# Minibinder variants against thymidylate kinase

The target was thymidylate kinase from Actinomycetes.

Target sequence: MTPKSSSESTRGLFVSVDGPGGAGKTTIVRHLAQMLVAEGHQVHVTAEPSNSFIGTLAVDLTPTVTGHALACLYAADRYHHVETEVKPLLRTGHLVISDRYVASGLVVQRFDNVDPEFLWQLNKEVERPDLTVILDADPDVIAERLEARGPHNRFQRTPGSSHKEIQFYRHAADKLQHTGFLVVTVDCSSRPPEQSAELIRSELPDRSNECGGNP

Starting binder sequence: IKALLDEIFRAAYDGADEEERVRQERFHYDMMMQYGEETGQSEERALRFYLRWYFDEDGDYYYYR

The two are predicted to dock like this:
């Protein structure tokens, strides 16, 4: 048997980060990416909906298309995004962080009254991340953060919508855990975004110990 | 593009000290350029996607519009 090759030591890692509005998801993703870049990783930050034509179409149609049709568009974008952007970069050794992924597919259209089982069946064949992060928080804390930001660039639903969204993400986390995803829930209620990013960093599979071989 | 970059930096640094502002400017520029190179997209498309991601702090804007 030939000696094991170390030329594949920079295997890609795929991390997804999902969570309710007001949890600080994009800020956490930014801190996580900064930490990993400083450690010498090739980091690719992406998001869903993607910047593909499907993703752009889904975003453009969101004000006028709802329910199952919109759910199908976001799911189509997700499958396309993985095949055309995520997987190729994983094969070249990138650490890919997706700001929203399958968990959002199980949550968002529930606000359009789409059956959660339909959403699961639609999305169940996605590429599994090496780590699926789902942010959680006290709904009252989230509501306060959203209020403090004001009505700028946000949907105006303060009573009850944060509670629903958090419950939907808790259900999505449970579903993903029971179907084979490696899920980490991060409580963002009182944890600064930098500390949330540190926690996520600590949960990543250890790929970096293969990069330098044995120093 | 210039006006959009100024808007990013203004939003990013509300309340931040100058060293943090400089670090954030460099990081954002580097990430945007890297995104464009890795996806084969023009600078303009990469910038527009990056601005969408950055200004959509929790990813809510485009899903609920």

All structures were computer models, and the effects on binding were predicted from them rather than measured.

## The helical face and the C-terminus

Trial 1 made F49L in helix 3 of the binder, where the phenylalanine lay against target A47, S50 and N51. The variant was predicted to bind far worse, and the starting design remained the baseline. The leucine variant could not be placed reliably on the target, so its contacts were unknown. The broad aromatic ring may have supported this target loop in a way that a smaller, branched side chain could not.

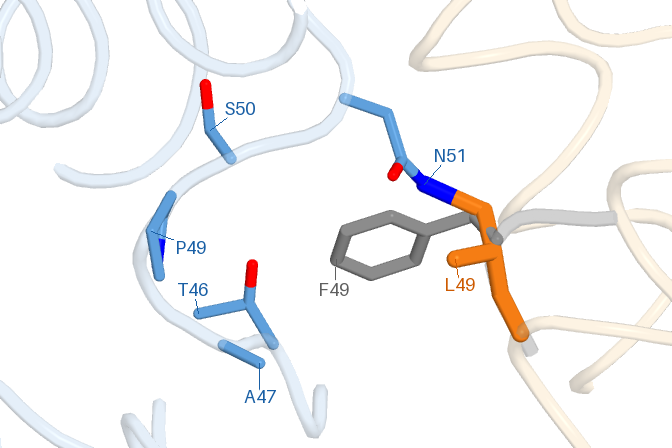
F49L, with the old side chain in gray, the new one in orange, and target T46, A47, P49, S50 and N51 in blue. Each close-up shows one of several predicted models, with close polar atoms joined by dashes; the discussion ignores those that don't recur across predictions.

Trial 2 made E38N in helix 2. The glutamate had hydrogen-bonded to target H44 and H94 and rested against L89 and H94. This mutation was expected to enhance affinity greatly, and it entered the baseline. The asparagine kept the bond to H44 and lay against H44 and L89, leaving H94. Elsewhere, binder F49 gained target T46, while binder E57 and D58 lost contacts with target T26 and G22. A shorter, neutral side chain probably suited the nonpolar surface of L89 better than a carboxylate, which is costly to remove from water.

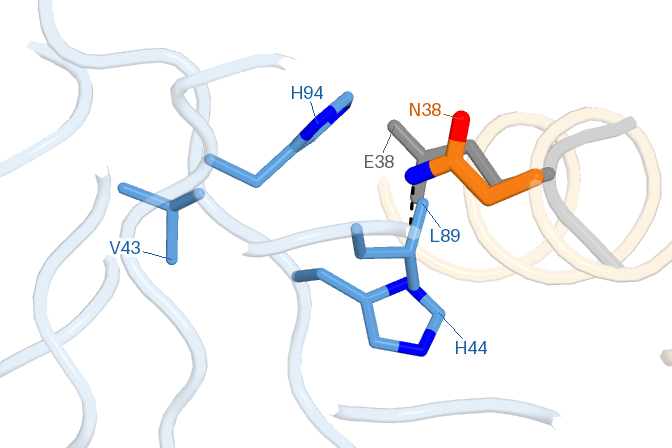
E38N beside target V43, H44, L89 and H94.

Trial 3 changed the binder's C-terminal residue with R65V. The arginine had hydrogen-bonded to the backbone of target H152. The variant ranked about level with the baseline and was not kept. The valine lay against target P63 instead, and binder W53, D56 and D58 picked up contacts. The exchange suggested that the tail had no strongly preferred partner.

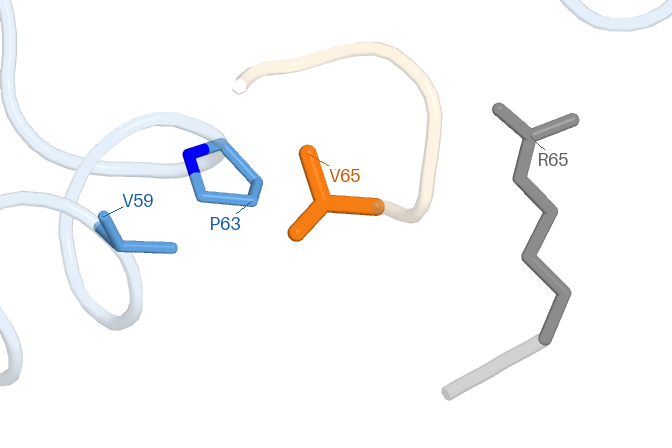
R65V near target V59 and P63, with the old binder superimposed on the new pose.

## Contacts around target R30 and P49

Trial 4 introduced Q24D in helix 2, where the glutamine hydrogen-bonded to target R30 and Q34. The mutation was expected to hurt, and it was left out. The aspartate bonded only to target Q34, and the binder's own Q34 lost its bond to the backbone of target V43. In this setting, the shorter side chain apparently gave up R30 without drawing any benefit from its negative charge.

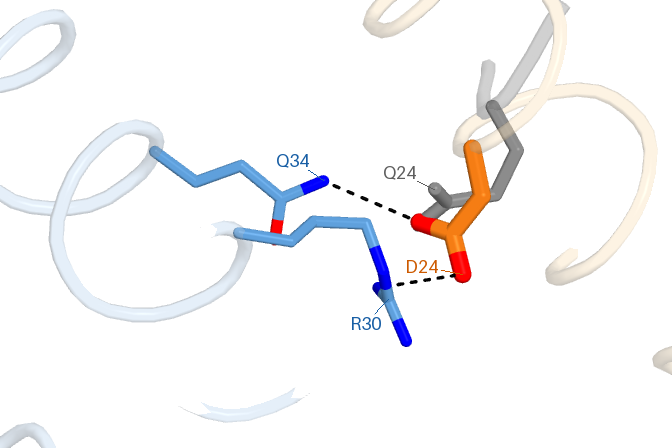
Q24D with target R30 and Q34.

Trial 5 tested R52H in helix 3. The arginine had hydrogen-bonded to the backbone of target P49 and S50. This variant ranked lower, so R52 stayed. The histidine found no lasting partner, and the binder shifted on the target. Arginine carries its hydrogen-bond donors at the end of a long, flexible chain, and histidine probably lacked the reach to replace it.

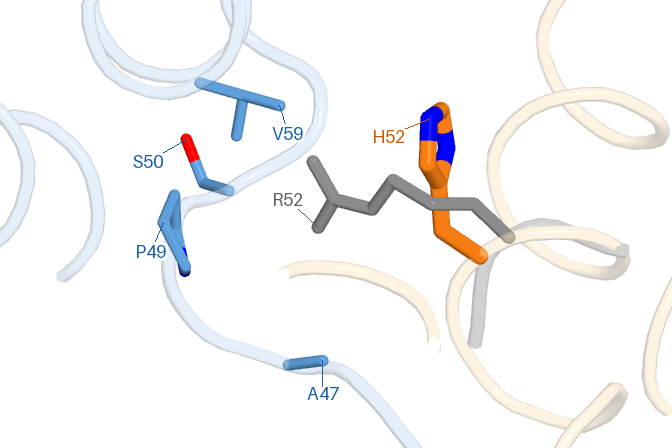
R52H near target A47, P49, S50 and V59.

Trial 6 made H28F in helix 2, at a histidine that only grazed target R30. The variant was predicted to bind better and became the baseline, now E38N/H28F. The phenylalanine had no consistent target contact, so direct interactions did not explain the gain. Binder M31 reached target V43 and binder Y50 hydrogen-bonded to the backbone of target V45, while binder F49 lost target T46. The ring may have acted indirectly, by adjusting how the binder's helices sat.

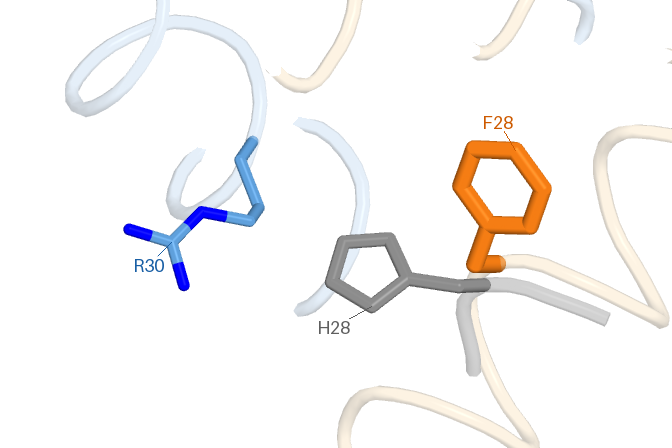
H28F and target R30.

Trial 7 placed F27H next door, where the phenylalanine rested on target A33 and Q34. The mutation was expected to reduce affinity and was dropped. The histidine held on to Q34 but not A33. Binder M31 also lost target V43, although binder Y54 gained a hydrogen bond to target R30. A smaller, polar ring was probably a poorer cover for the methyl group of A33.

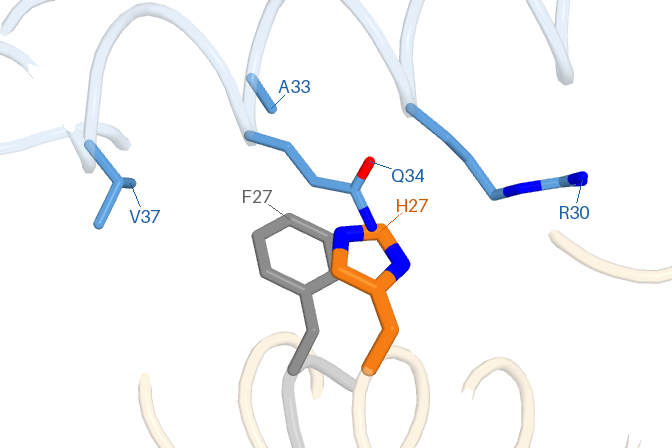
F27H beside target R30, A33, Q34 and V37.

## The target strand at H44 and V45

Trial 8 made Y50I in helix 3, replacing the tyrosine that hydrogen-bonded to the backbone of target V45. The variant was predicted to bind worse, and the baseline stood. Isoleucine only brushed V45. With a shorter side chain and no hydroxyl, it could not supply the same bond, which likely accounted for the loss.

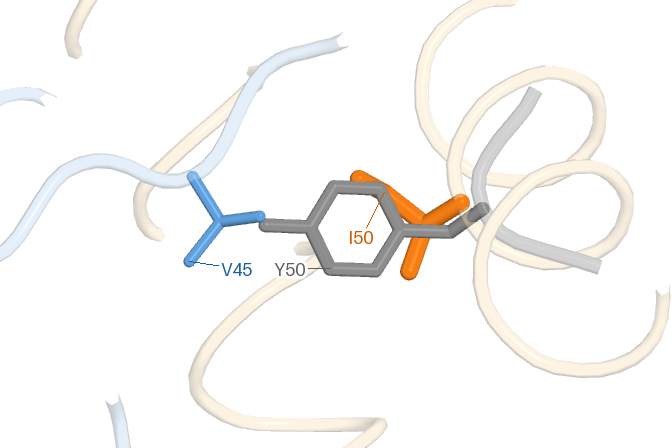
Y50I and target V45.

Trial 9 tested Y35T in helix 2, where the tyrosine lay against target H44. It ranked far lower and was not kept. The threonine made only glancing contact with target H44 and E85, and the binder moved. Binder N38 lost its hold on H44 and binder R52 its bond to target P49, despite new contacts for binder M31 and D58. The large ring probably helped seat the helix so that these other side chains could reach their partners.

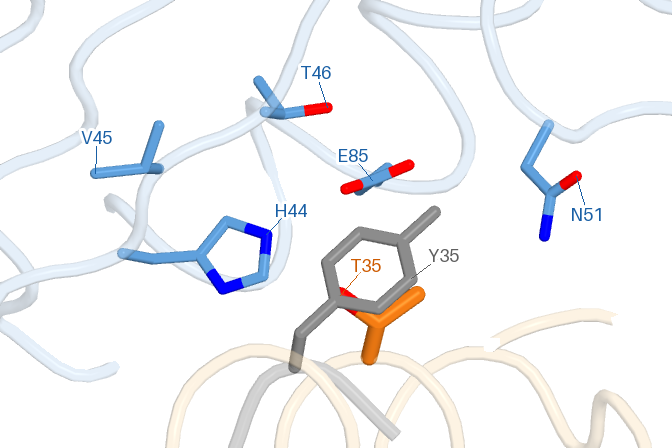
Y35T among target H44, V45, T46, N51 and E85.

## The binder's acidic loop and the end of helix 2

Trial 10 made E57Q in the loop after helix 3. The glutamate had skimmed target G24, T26, T27 and R149. Predicted binding was essentially unchanged, and E57 stayed. The glutamine lightly touched T26 alone, suggesting that the charge here had contributed little.

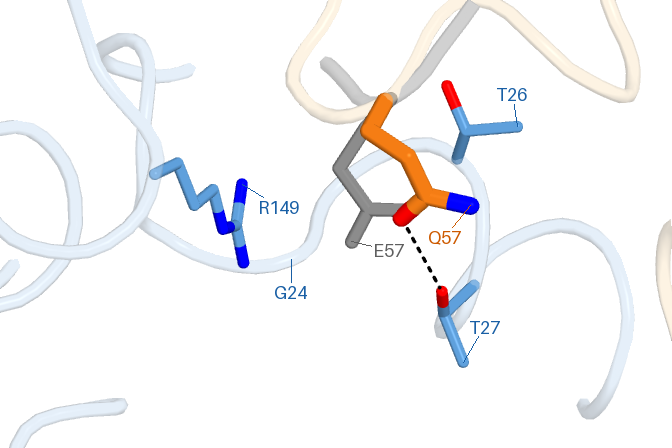
E57Q near target G24, T26, T27 and R149.

Trial 11 shortened a helix 2 side chain with Q34S. This binder glutamine had only faint contact with target V43 and H94. The mutation was expected neither to help nor to hurt, and it was not carried forward. Serine made no persistent contact, but there had apparently been little to lose.

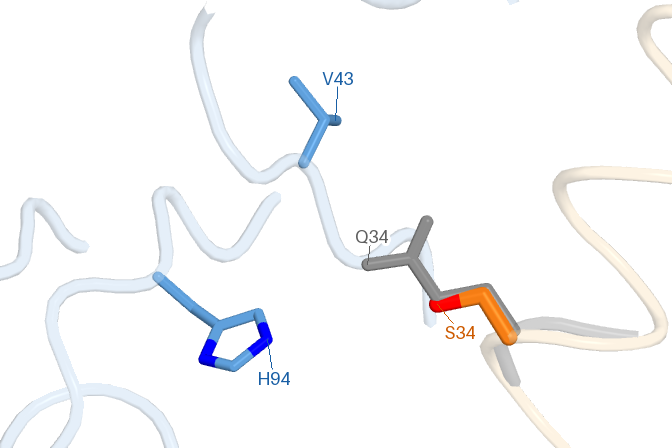
Binder Q34S with target V43 and H94.

Trial 12 tried E57D at the loop glutamate that sat loosely by target G24, T26, T27 and R149. The variant ranked about the same, leaving the baseline unchanged. The aspartate grazed target H152, and binder D58 came to rest on target K25. Together with E57Q, this suggested that the position was not sensitive to modest changes in length or charge.

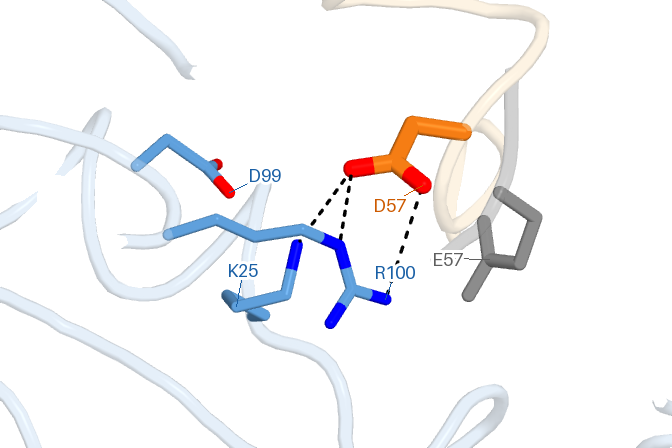
E57D with target K25, D99 and R100, the old binder superimposed on the new pose.

Trial 13 made T39N in helix 2, where the threonine sat against target E85. A large reduction in affinity was expected, so T39 was retained. The asparagine had no stable contact, and the binder changed position. Binder E25 gained a salt bridge to target R30 and binder F27 slid from target A33 to V37, while binder M31 lost target V43 and binder N38 its bond to target H44. Threonine's compact, branched shape may have fitted a space that the amide could not.

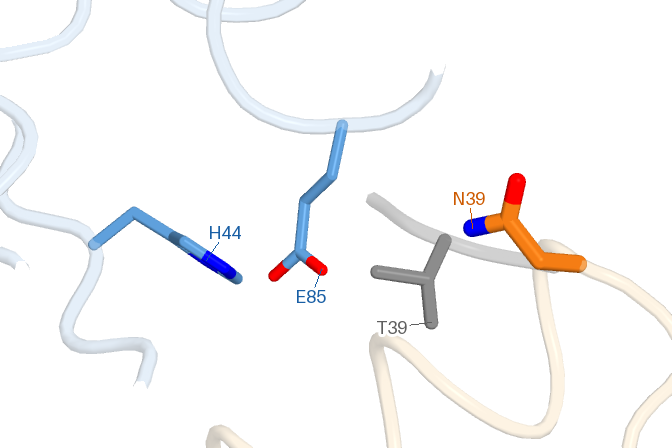
T39N beside target H44 and E85.

## The polar patches at target R30 and N51

Trial 14 introduced Q24W, replacing the glutamine that hydrogen-bonded to target R30 and Q34. The variant was predicted to bind about as well as the baseline and was set aside. Tryptophan spread across target R30, H31 and Q34, while the backbone of binder R45 lost a bond to target N51. The added surface contact may have roughly paid for the missing hydrogen bonds.

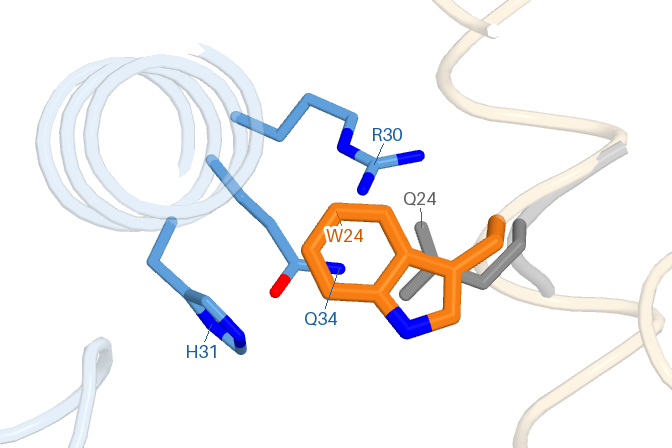
Q24W with target R30, H31 and Q34.

Trial 15 made Q24D on the E38N/H28F baseline, at the same glutamine bonded to target R30 and Q34. The mutation was expected to help, and it joined the baseline. The aspartate lay against R30 and formed a salt bridge with it. Binder Y54 also hydrogen-bonded to R30, although binder R23 brought a like charge close. The same mutation had ranked lower in trial 4, and the backgrounds differed only by H28F. That substitution may have allowed an arrangement in which the carboxylate could pair with the arginine.

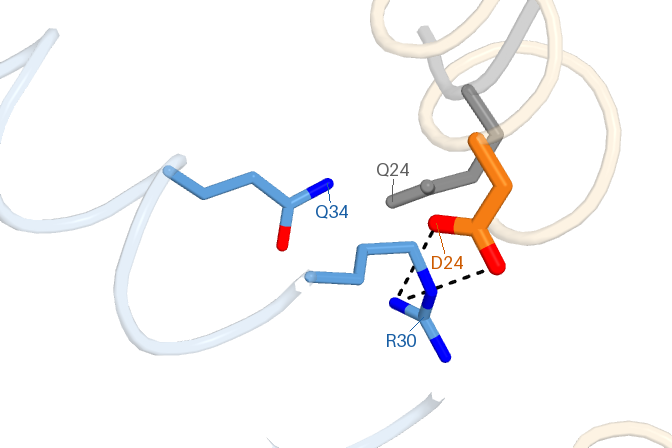
Q24D beside target R30 and Q34.

Trial 16 tested Q41S in the loop between helices 2 and 3, where the glutamine touched and hydrogen-bonded to target N51. The ranking hardly moved, and Q41 stayed. Serine only just reached N51, while binder D24 gained a bond to target Q34. The lost interaction may have been dispensable because binder R45 and F49 also engaged N51.

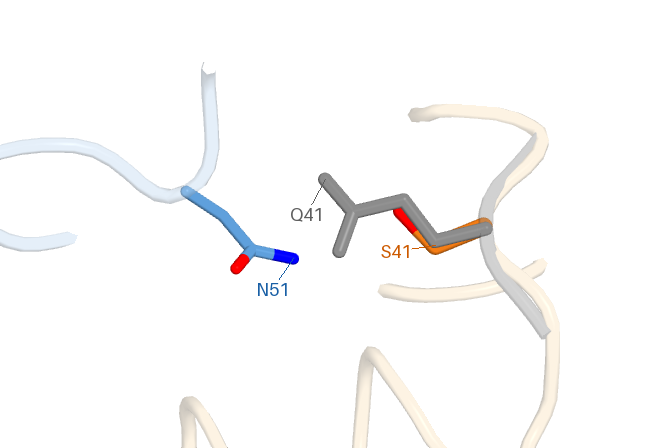
Q41S and target N51.

## The binder's tyrosines along the target strand

Trial 17 made Y35N, replacing the ring that rested on target H44. The variant was predicted to bind worse and was not adopted. The asparagine still lay against H44 and hydrogen-bonded to both it and the backbone of target V45, yet the binder shifted and its M31 lost target V43. As with Y35T, a small polar residue seemed unable to seat the helix as the ring had, even with added hydrogen bonds.

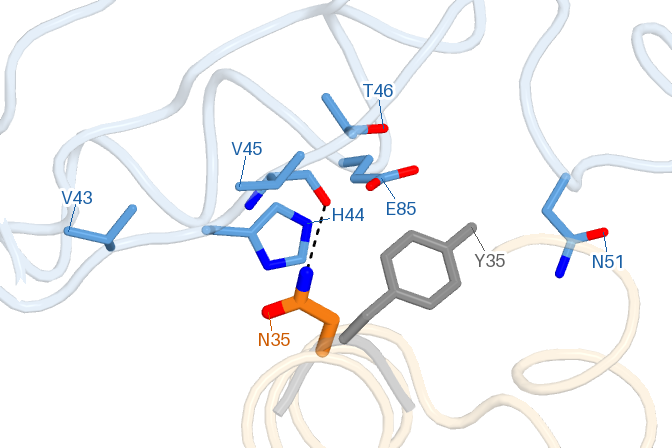
Y35N among target V43, H44, V45, T46, N51 and E85.

Trial 18 made Y50V at the tyrosine bonded to the backbone of target V45. The mutation was expected to hurt severely, and the baseline was retained. Valine had no sustained target contact. The binder moved, gaining contacts through F49 and D58, while its D24 and F27 no longer lay against target R30, nor its M31 against target V43. Both branched replacements for Y50 lacked the hydroxyl, and the smaller cost more, though on a different baseline. Reach and bulk probably both mattered.

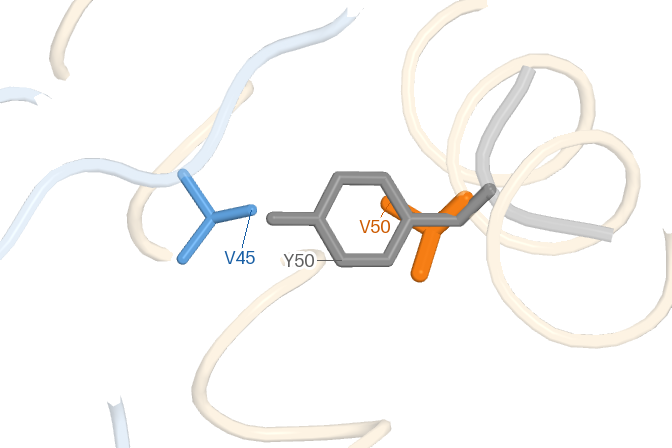
Y50V and target V45.

## The interface as a whole

The best design was the trial 15 variant, carrying Q24D/H28F/E38N. It ranked far higher than the start, and its interface was modelled with confidence.

Final binder sequence: IKALLDEIFRAAYDGADEEERVRDERFFYDMMMQYGENTGQSEERALRFYLRWYFDEDGDYYYYR

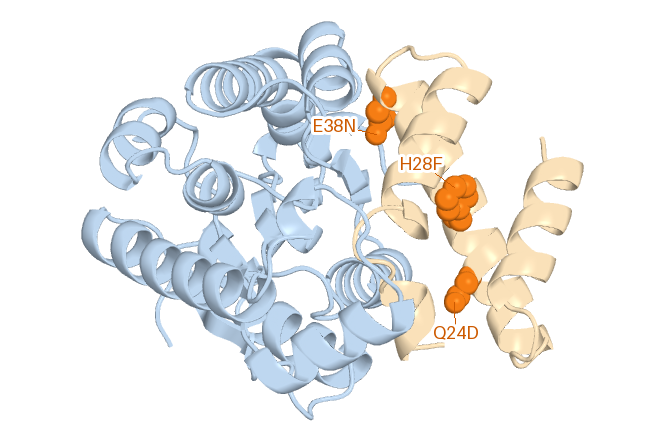
The final complex, with the target in pale blue, the binder in pale orange and the Q24D/H28F/E38N side chains as orange spheres.

The predictions favored an aromatic binder face: F27 on target A33 and Q34, Y35 on target H44, F49 on target A47, S50 and N51, and Y50 reaching the backbone of target V45. They also favored compact T39 against target E85 and long R52 at the backbone of target P49. Binder M31 and W53 lay against the target around V45, but neither was varied.

Around that core, the models preferred neutral asparagine to glutamate at binder position 38, beside target H44 and L89, and phenylalanine to histidine at binder position 28. Aspartate at binder position 24 was favored only with F28 present, when it paired with target R30. Binder positions 34, 41, 57 and 65 tolerated the mutations tried. The predictions argued against shrinking the interface aromatics or making them more polar, shortening R52, or putting asparagine at position 39, even where the change brought new contacts.